# Side-chain replacements in a nanobody against NMDA receptor-regulated 1-like protein

The target is NMDA receptor-regulated 1-like protein.

Target sequence: MAASLPSKEANLFKLIVKSYETKQYKKGLKAADSILKKFPNHGETLSMKGLTLNCMDRKSEAYELVRQGLKNDLKSHVCWHVFGLLYRSDREYREAIKCYRNALKIDPDNIEILRDLSLLQVAY

Starting nanobody, numbered sequentially along the chain: EVQLVESGGGLVQPGRSLTLSCAASGFTVSTYNMGWYRQAPGKQRELVAAILKDDTIYADSVKGRFTISRDNAKNSIYLQMNSLRPEDTALYYCAARRPFSSTRYWGQGTQVTVSS

Backbone model:
Amino acid sequence: MAASLPSKEANLFKLIVKSYETKQYKKGLKAADSILKKFPNHGETLSMKGLTLNCMDRKSEAYELVRQGLKNDLKSHVCWHVFGLLYRSDREYREAIKCYRNALKIDPDNIEILRDLSLLQVAY
Amino acid sequence: EVQLVESGGGLVQPGRSLTLSCAASGFTVSTYNMGWYRQAPGKQRELVAAILKDDTIYADSVKGRFTISRDNAKNSIYLQMNSLRPEDTALYYCAARRPFSSTRYWGQGTQVTVSS
Repeated sequence: MAASLPSKEANLFKLIVKSYETKQYKKGLKAADSILKKFPNHGETLSMKGLTLNCMDRKSEAYELVRQGLKNDLKSHVCWHVFGLLYRSDREYREAIKCYRNALKIDPDNIEILRDLSLLQVAY
Repeated sequence: EVQLVESGGGLVQPGRSLTLSCAASGFTVSTYNMGWYRQAPGKQRELVAAILKDDTIYADSVKGRFTISRDNAKNSIYLQMNSLRPEDTALYYCAARRPFSSTRYWGQGTQVTVSS
């Protein structure tokens, strides 16, 4: 249930991420919903769906999904990182930093999270 | 199938330079977060330099001396190491990871030894 998905759903997860990066948010939502149909409690998929919804200005739904994703996978650096990104988008920089630090406790060498943390520490 | 092959390590005197190369196959280097890590005997592996889509990151201990770069045509990343010091002695690894991924790919490593 936690992080491991079968091959088909693992490829759909990659599609969520690519769709987020290319701003194809509806495409990413469809991919997330396909995973969640079979794995409704997959923490990282819930978190990435929430991140996508946040970019579509559906913030209430986004926070609910990201909180649920983290609850389902408390040891996921992805879930913590995404939570930090939501806080950053709301200019809640202290909360974002706390989330990034929790993510780095799980994955200390994560260059994506290190980049995001350093940008806030310089500006804040 | 993802593969990373490092080269360019060796024995050099302090103050000299080396260029490390990492040739990638099975993916396009511009689509992954790429980095150089090092591990000295008895120490934890540490990030040295990283290149993301539009950003670079350097460990404080190498800023101003090392430069990471990417050549998309050769599907490779490089680490230019200048003003080498004995404390730079380590096994240097190339690593790659997709954004928001738990999977990290490692090369075999290339040894850099800085000694008189």

All structures and effects on binding described here are computed predictions, not measurements.

## The CDR loops around target Ile111 and Glu112

The first trial makes the replacement Pro99Arg in the binder's CDR3, where the proline rests against target Glu21. The calculation has no clear preference, and the starting design is kept. Arg99 preserves the contact and adds a salt bridge to target Glu112, but binder Phe100 loses its backbone hydrogen bond to that glutamate, so gain and loss may cancel.

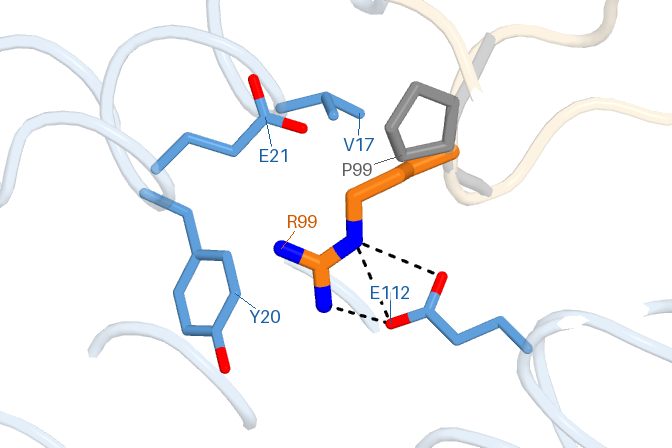
Pro99Arg near target Val17, Tyr20, Glu21 and Glu112, with the old side chain in gray, the new one in orange and target residues in blue. In every panel, a dashed line is a polar contact in that particular model; some don't hold up in repeat predictions, and the text doesn't count them.

Thr28Ala/Asp54Gly alters a CDR1 and a CDR2 residue, neither in lasting contact with the target. The result is level with the starting design, and the pair is not adopted. The new residues also stay clear of the target, which probably explains the indifference.

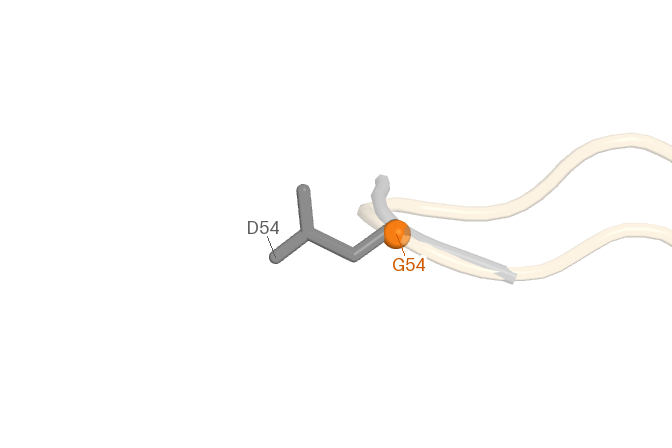
Asp54Gly, with no target residue near enough to be drawn.

In Ile57Leu/Arg98Ser, the original CDR2 isoleucine lies against target Ile111 and Arg115, and the CDR3 arginine sits close to the like charge of target Lys14. This pair is neither favored nor disfavored and is set aside. Leu57 retains only Arg115, while Ser98 has no stable partner. Any relief from repulsion may be offset by lost packing.

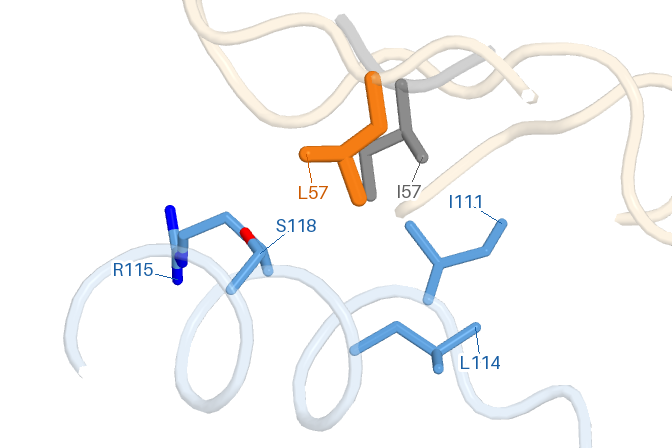
Ile57Leu beside target Ile111, Leu114, Arg115 and Ser118.

Asn33Asp puts a charge on a CDR1 residue that leans against target Ile111. The calculation disfavors it. Asp33 lies against target Glu112 instead, and the Phe100 backbone bond to that residue disappears. Since asparagine and aspartate are almost the same size, repulsion between the carboxylates is the likely cause.

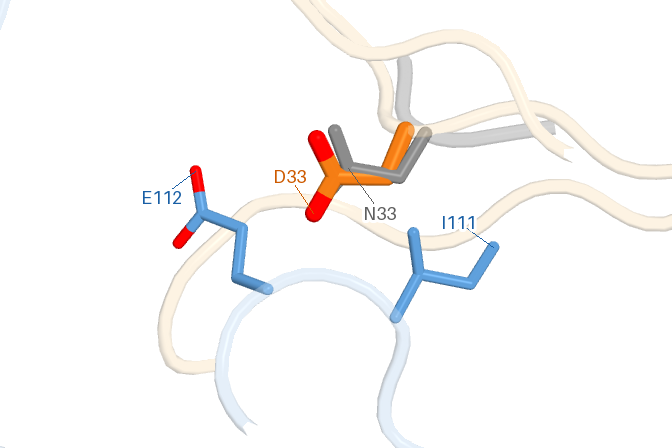
Asn33Asp with target Ile111 and Glu112.

The next trial, Asp54Gly/Arg97Lys, changes the non-contacting CDR2 aspartate and a CDR3 arginine that forms a salt bridge with target Asp107. The pair is favored by the calculation and becomes the best design so far. Lys97 bridges to target Glu112, which also gains a hydrogen bond from binder Asn33. Binder Arg98 leaves target Lys14 to pair with Glu21, although binder Arg104 loses its bridge to Asp109. Better charge pairing plausibly accounts for the gain. The earlier neutral result with Gly54 points toward Lys97, but that replacement is not tested alone.

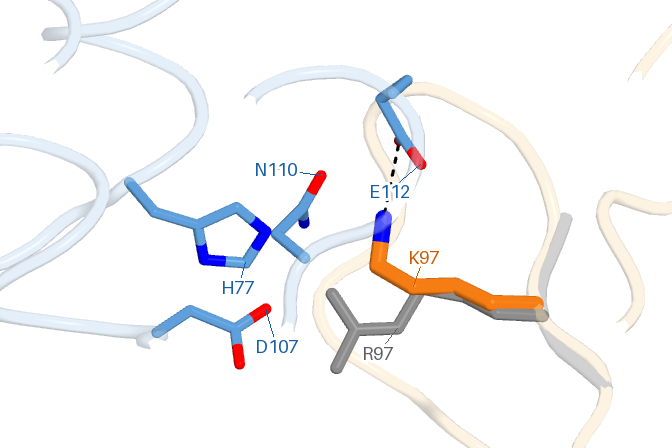
Arg97Lys among target His77, Asp107, Asn110 and Glu112.

Gly54Ser, made on this new background, replaces a glycine that has no regular target partner. Predicted binding is essentially unchanged, and glycine stays. Serine makes no lasting contact either, consistent with a position outside the interface.

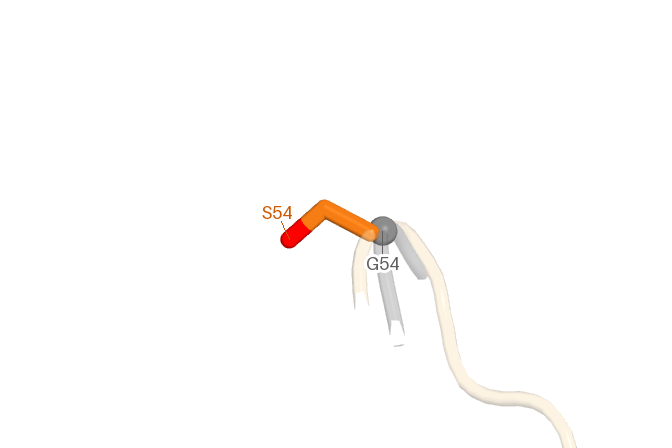
Gly54Ser, with no target residue within drawing distance.

## CDR3 and the target's helical face

Arg98Lys/Phe100Tyr changes the arginine paired with target Glu21 and the phenylalanine nestled among target Val17, Tyr20, Met48, Leu51, Val78, His81, Val82 and Leu85. The calculation disfavors the pair relative to the best design so far. Lys98 loses the salt bridge and only grazes Glu112, while Tyr100 gives up Val78, His81, Val82 and the backbone bond to Glu112. A hydroxyl may fit poorly in this largely nonpolar pocket, though the two effects cannot be separated.

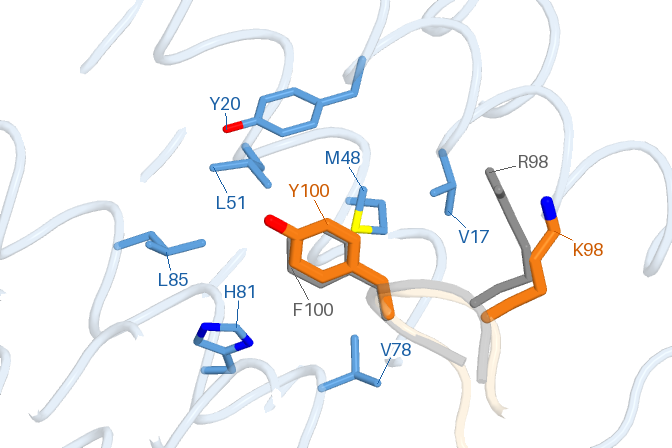
Arg98Lys/Phe100Tyr with target Val17, Tyr20, Met48, Leu51, Val78, His81 and Leu85.

Arg98Gln/Arg104Leu removes the CDR3 charges that pair with target Glu21 and Asp107, respectively. This variant is disfavored. Gln98 merely brushes target Lys14 and Glu112, Leu104 finds no steady partner, and binder Asn33 loses its hydrogen bond to Glu112. The cost may come from losing both salt bridges together, or from placing leucine beside an acidic loop.

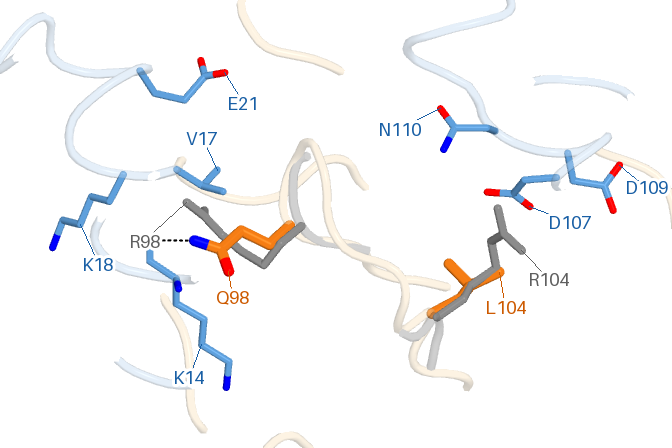
Arg98Gln/Arg104Leu with target residues including Lys14, Glu21, Asp107 and Asp109.

Pro99Tyr puts an aromatic ring where the proline now only skims target Val17, Glu21 and Glu112. The calculation rates the two designs alike, so proline remains. Tyr99 settles against Glu112, as do binder Asn33 and Lys97, but the Phe100 backbone bond is lost. As with arginine here, new contact seems to be traded for an existing hydrogen bond.

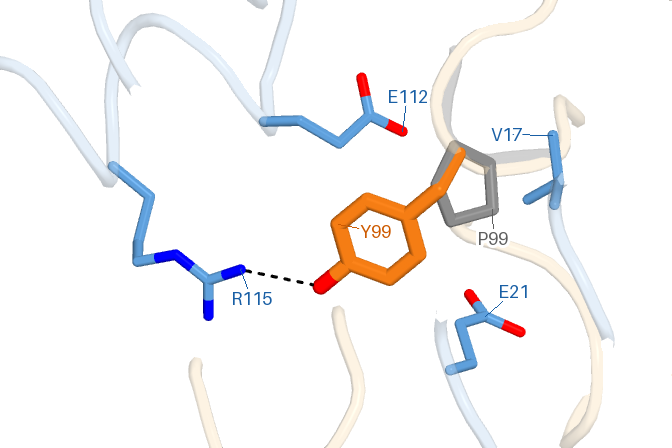
Pro99Tyr near target Val17, Glu21, Glu112 and Arg115.

## The charged surface from target Asp107 to Arg115

Asp55Gln/Arg98Tyr replaces a CDR2 aspartate bridged to target Arg115 and the arginine bridged to target Glu21. No clear difference emerges, and the pair is not carried forward. Gln55 still lies against Arg115, and Tyr98 meets target Lys14 and Val17. Either these salt bridges contribute little, as is common at protein surfaces, or the ring's packing compensates for them.

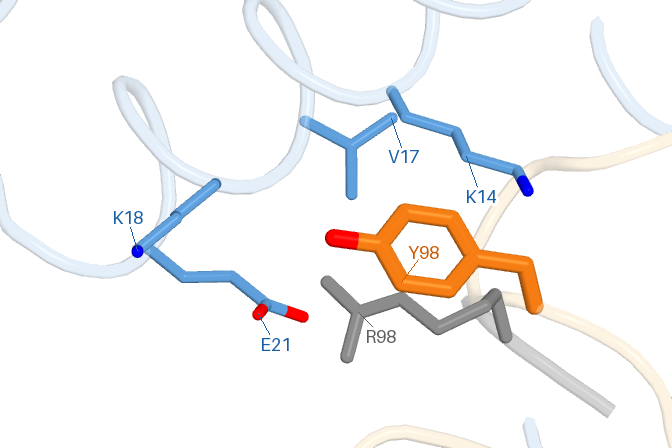
Arg98Tyr beside target Lys14, Val17, Lys18 and Glu21.

Arg104Gln changes only the CDR3 partner of target Asp107. The calculation is indifferent, and arginine is retained. Gln104 makes no persistent contact, but binder Lys97 switches from target Glu112 to Asp107, perhaps covering the loss. A charge at position 104 thus appears dispensable on this background.

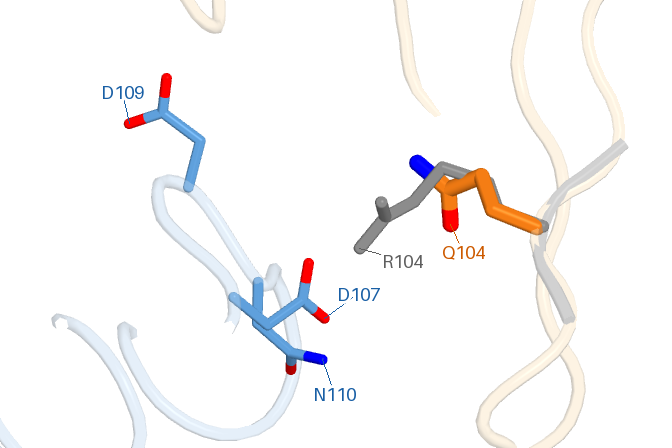
Arg104Gln with target Asp107, Asp109 and Asn110.

In Asp55Asn/Pro99Val, the binder gives up the aspartate paired with target Arg115 and the proline in light contact with Val17, Glu21 and Glu112. The variant comes out about even with the best design so far, which stands. Asn55 hardly reaches Arg115, again suggesting that this salt bridge matters little. Val99 rests on Glu21 and Glu112 while the Phe100 backbone bond disappears, as with the other replacements of this proline.

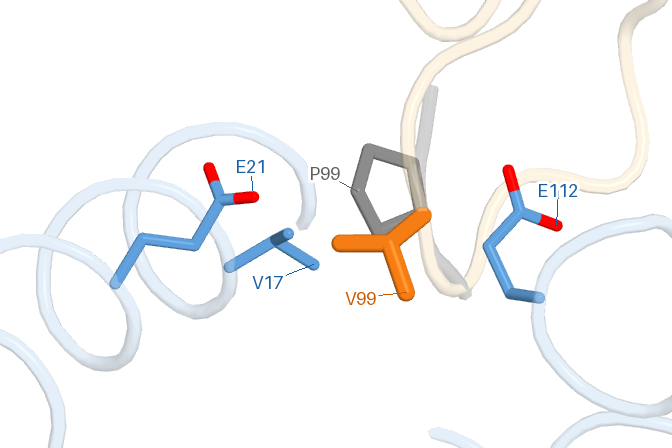
Pro99Val near target Val17, Glu21 and Glu112.

Lys53Phe/Lys97Arg exchanges a CDR2 lysine that grazes target Arg115 and the CDR3 lysine bridged to target Glu112. The calculation strongly disfavors the combination. It yields no reliable bound arrangement, so contacts cannot explain the result. Restoring Arg97 may undo the earlier gain, but previous designs accommodate that arginine, which casts suspicion on Phe53 or on the two together.

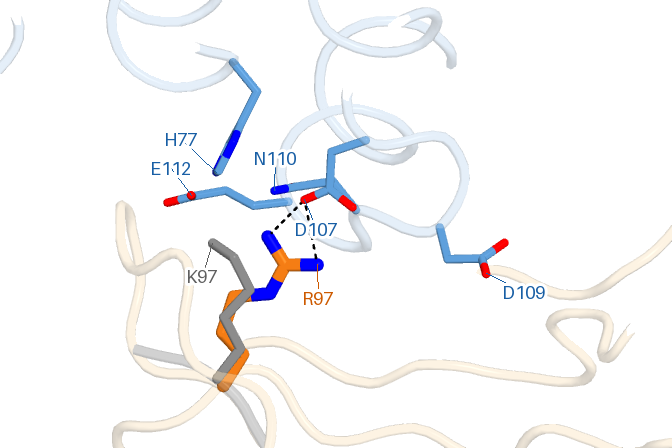
Lys97Arg with target His77, Asp107, Asp109, Asn110 and Glu112.

Lys97Gln substitutes a neutral amide for the same lysine, removing its salt bridge to target Glu112. This replacement is strongly favored by the calculation and gives the new best design so far. Gln97 forms a hydrogen bond with target Asp107, binder Asn33 returns from Glu112 to Ile111, and binder Arg104 regains its bridge to Asp109. The gain comes even though binder Arg98 loses its bridge to Glu21 and again approaches Lys14.

Across arginine, lysine and glutamine, a reasonable inference is that position 97 prefers a shorter, uncharged polar group despite its acidic surroundings. An amide can form hydrogen bonds at a lower cost in shed water than a charged group, although the contacts alone do not explain the size of the effect.

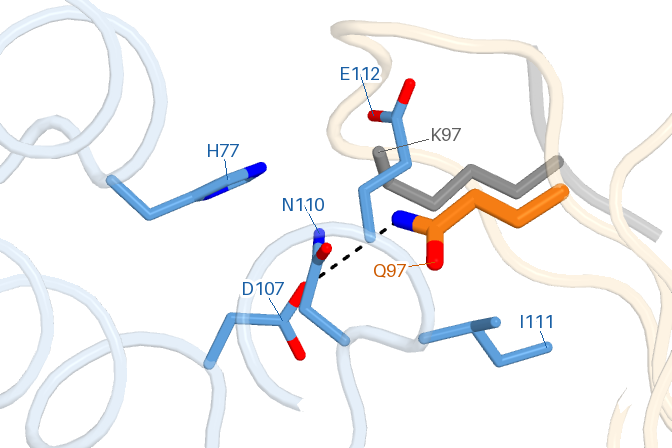
Lys97Gln among target His77, Asp107, Asn110, Ile111 and Glu112.

With Gln97 in place, Asp55Trp enlarges a CDR2 residue that now makes only glancing contact with target Arg115. The replacement is disfavored. Trp55 lies across target Arg115 and Leu119, but binder Leu47 shifts from Leu114 to Ile111 and binder Arg104 loses its bridge to Asp109, while Ser102 gains a hydrogen bond to target Glu44. Because glutamine and asparagine are tolerated here in earlier pairs, bulk is a likelier problem than the lost charge.

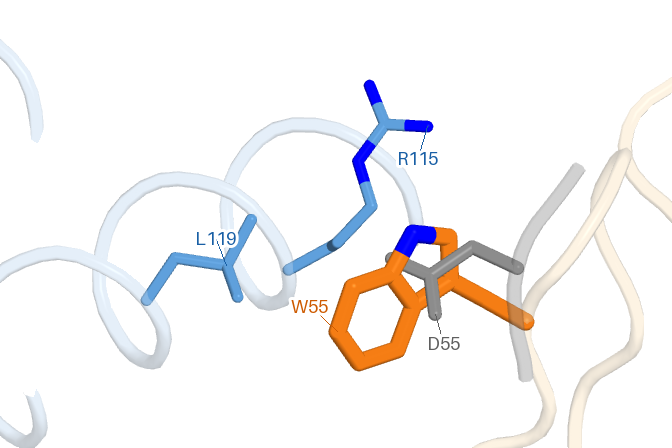
Asp55Trp beside target Arg115 and Leu119.

## The nonpolar pocket and the surroundings of target Ile111

Phe100His replaces the ring that occupies the target pocket lined by Val17, Tyr20, Met48, Leu85 and their neighbors. The calculation disfavors histidine. His100 keeps Val17 and the backbone bond to Glu112 and adds a hydrogen bond to target Glu21, but it loses the rest of the pocket. A smaller, more polar ring apparently cannot make up for the lost hydrophobic burial, a reading that also suits the result with polar tyrosine.

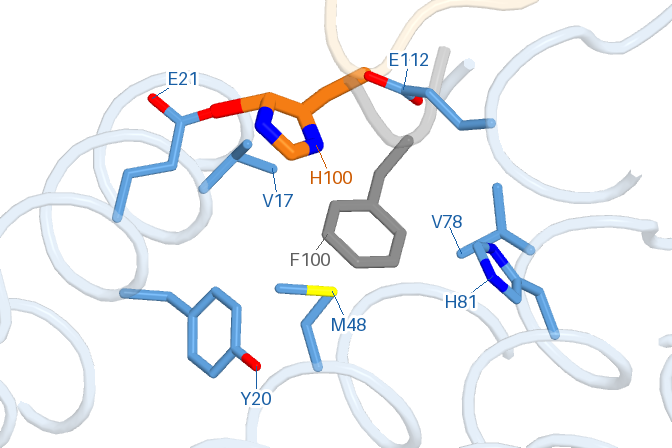
Phe100His with target Val17, Tyr20, Glu21, Met48, Val78, His81 and Glu112.

Gly35Ala/Arg104Ile alters a CDR1 glycine that just reaches target Ile111 and the arginine bridged to target Asp107 and Asp109. Compared with the best design so far, the pair is disfavored. Both new side chains meet Ile111, which binder Ala50 no longer contacts, and Ile104 also lies against Asp109. Crowding around Ile111 or a nonpolar group beside the carboxylates could be responsible; the trial does not distinguish them.

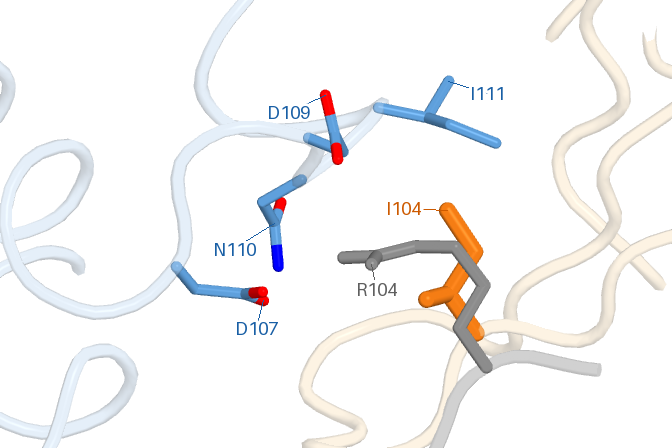
Arg104Ile near target Asp107, Asp109, Asn110 and Ile111.

Met34Pro changes a CDR1 residue in marginal contact with target Ile111. It is neither favored nor disfavored, and methionine is kept. Pro34 is equally peripheral, yet the binder loses the contact of Asn33 with Ile111, the hydrogen bond of Gln97 to Asp107 and the bridge of Arg104 to Asp109. The contacts do not explain why these losses carry no apparent cost.

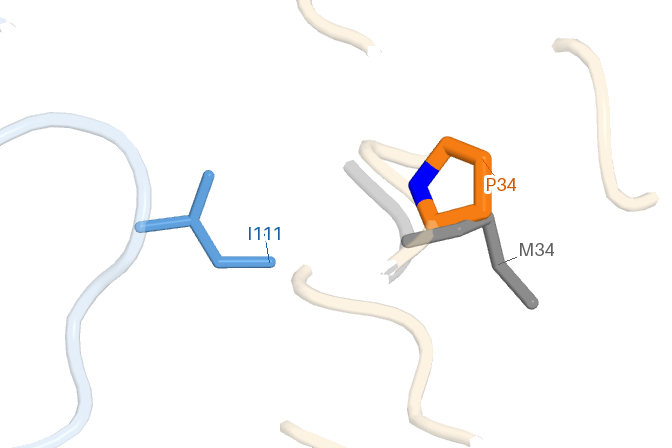
Met34Pro beside target Ile111.

## The interface as a whole

The best design overall carries Asp54Gly/Arg97Gln relative to the starting nanobody. The calculation strongly favors it over the start, and its interface is predicted with confidence.

Final sequence: EVQLVESGGGLVQPGRSLTLSCAASGFTVSTYNMGWYRQAPGKQRELVAAILKGDTIYADSVKGRFTISRDNAKNSIYLQMNSLRPEDTALYYCAAQRPFSSTRYWGQGTQVTVSS

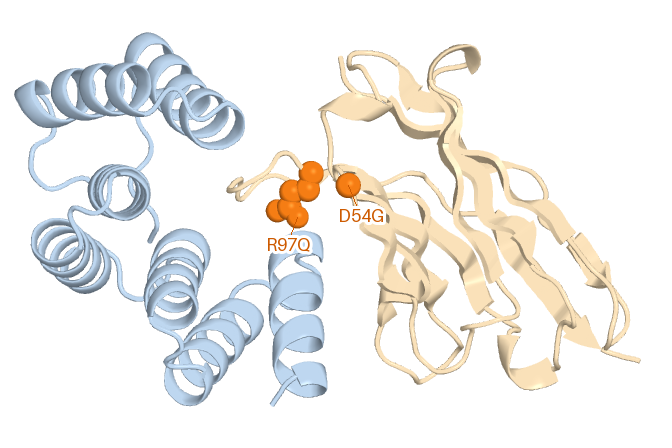
The final complex, with the target in pale blue, the binder in pale orange and the side chains that differ from the start as orange spheres.

The predictions favor a binder that anchors Phe100 in the target's largely nonpolar helical pocket and covers target Ile111 with Asn33, Ala50 and Leu52. At the target's acidic loop they favor a neutral hydrogen-bonding side chain at position 97, where glutamine provides the clearest isolated gain. Binder Arg104 pairs with Asp107 and Asp109 in that loop, and framework residues Tyr37, Arg45 and Trp106 also engage Asp109, though their contributions are untested. Position 104 seems best kept polar: glutamine is tolerated alongside Lys97, whereas leucine and isoleucine appear only in disfavored pairs.

Binder positions 54 and 99 accept varied side chains, and position 98 appears to offer some latitude. The predictions argue against an acid at position 33 next to target Glu112, a bulky aromatic at 55, a more polar ring at 100, and a return to positive charge at 97, especially arginine combined with Phe53. Added salt bridges or contacts do not by themselves improve predicted binding to this target.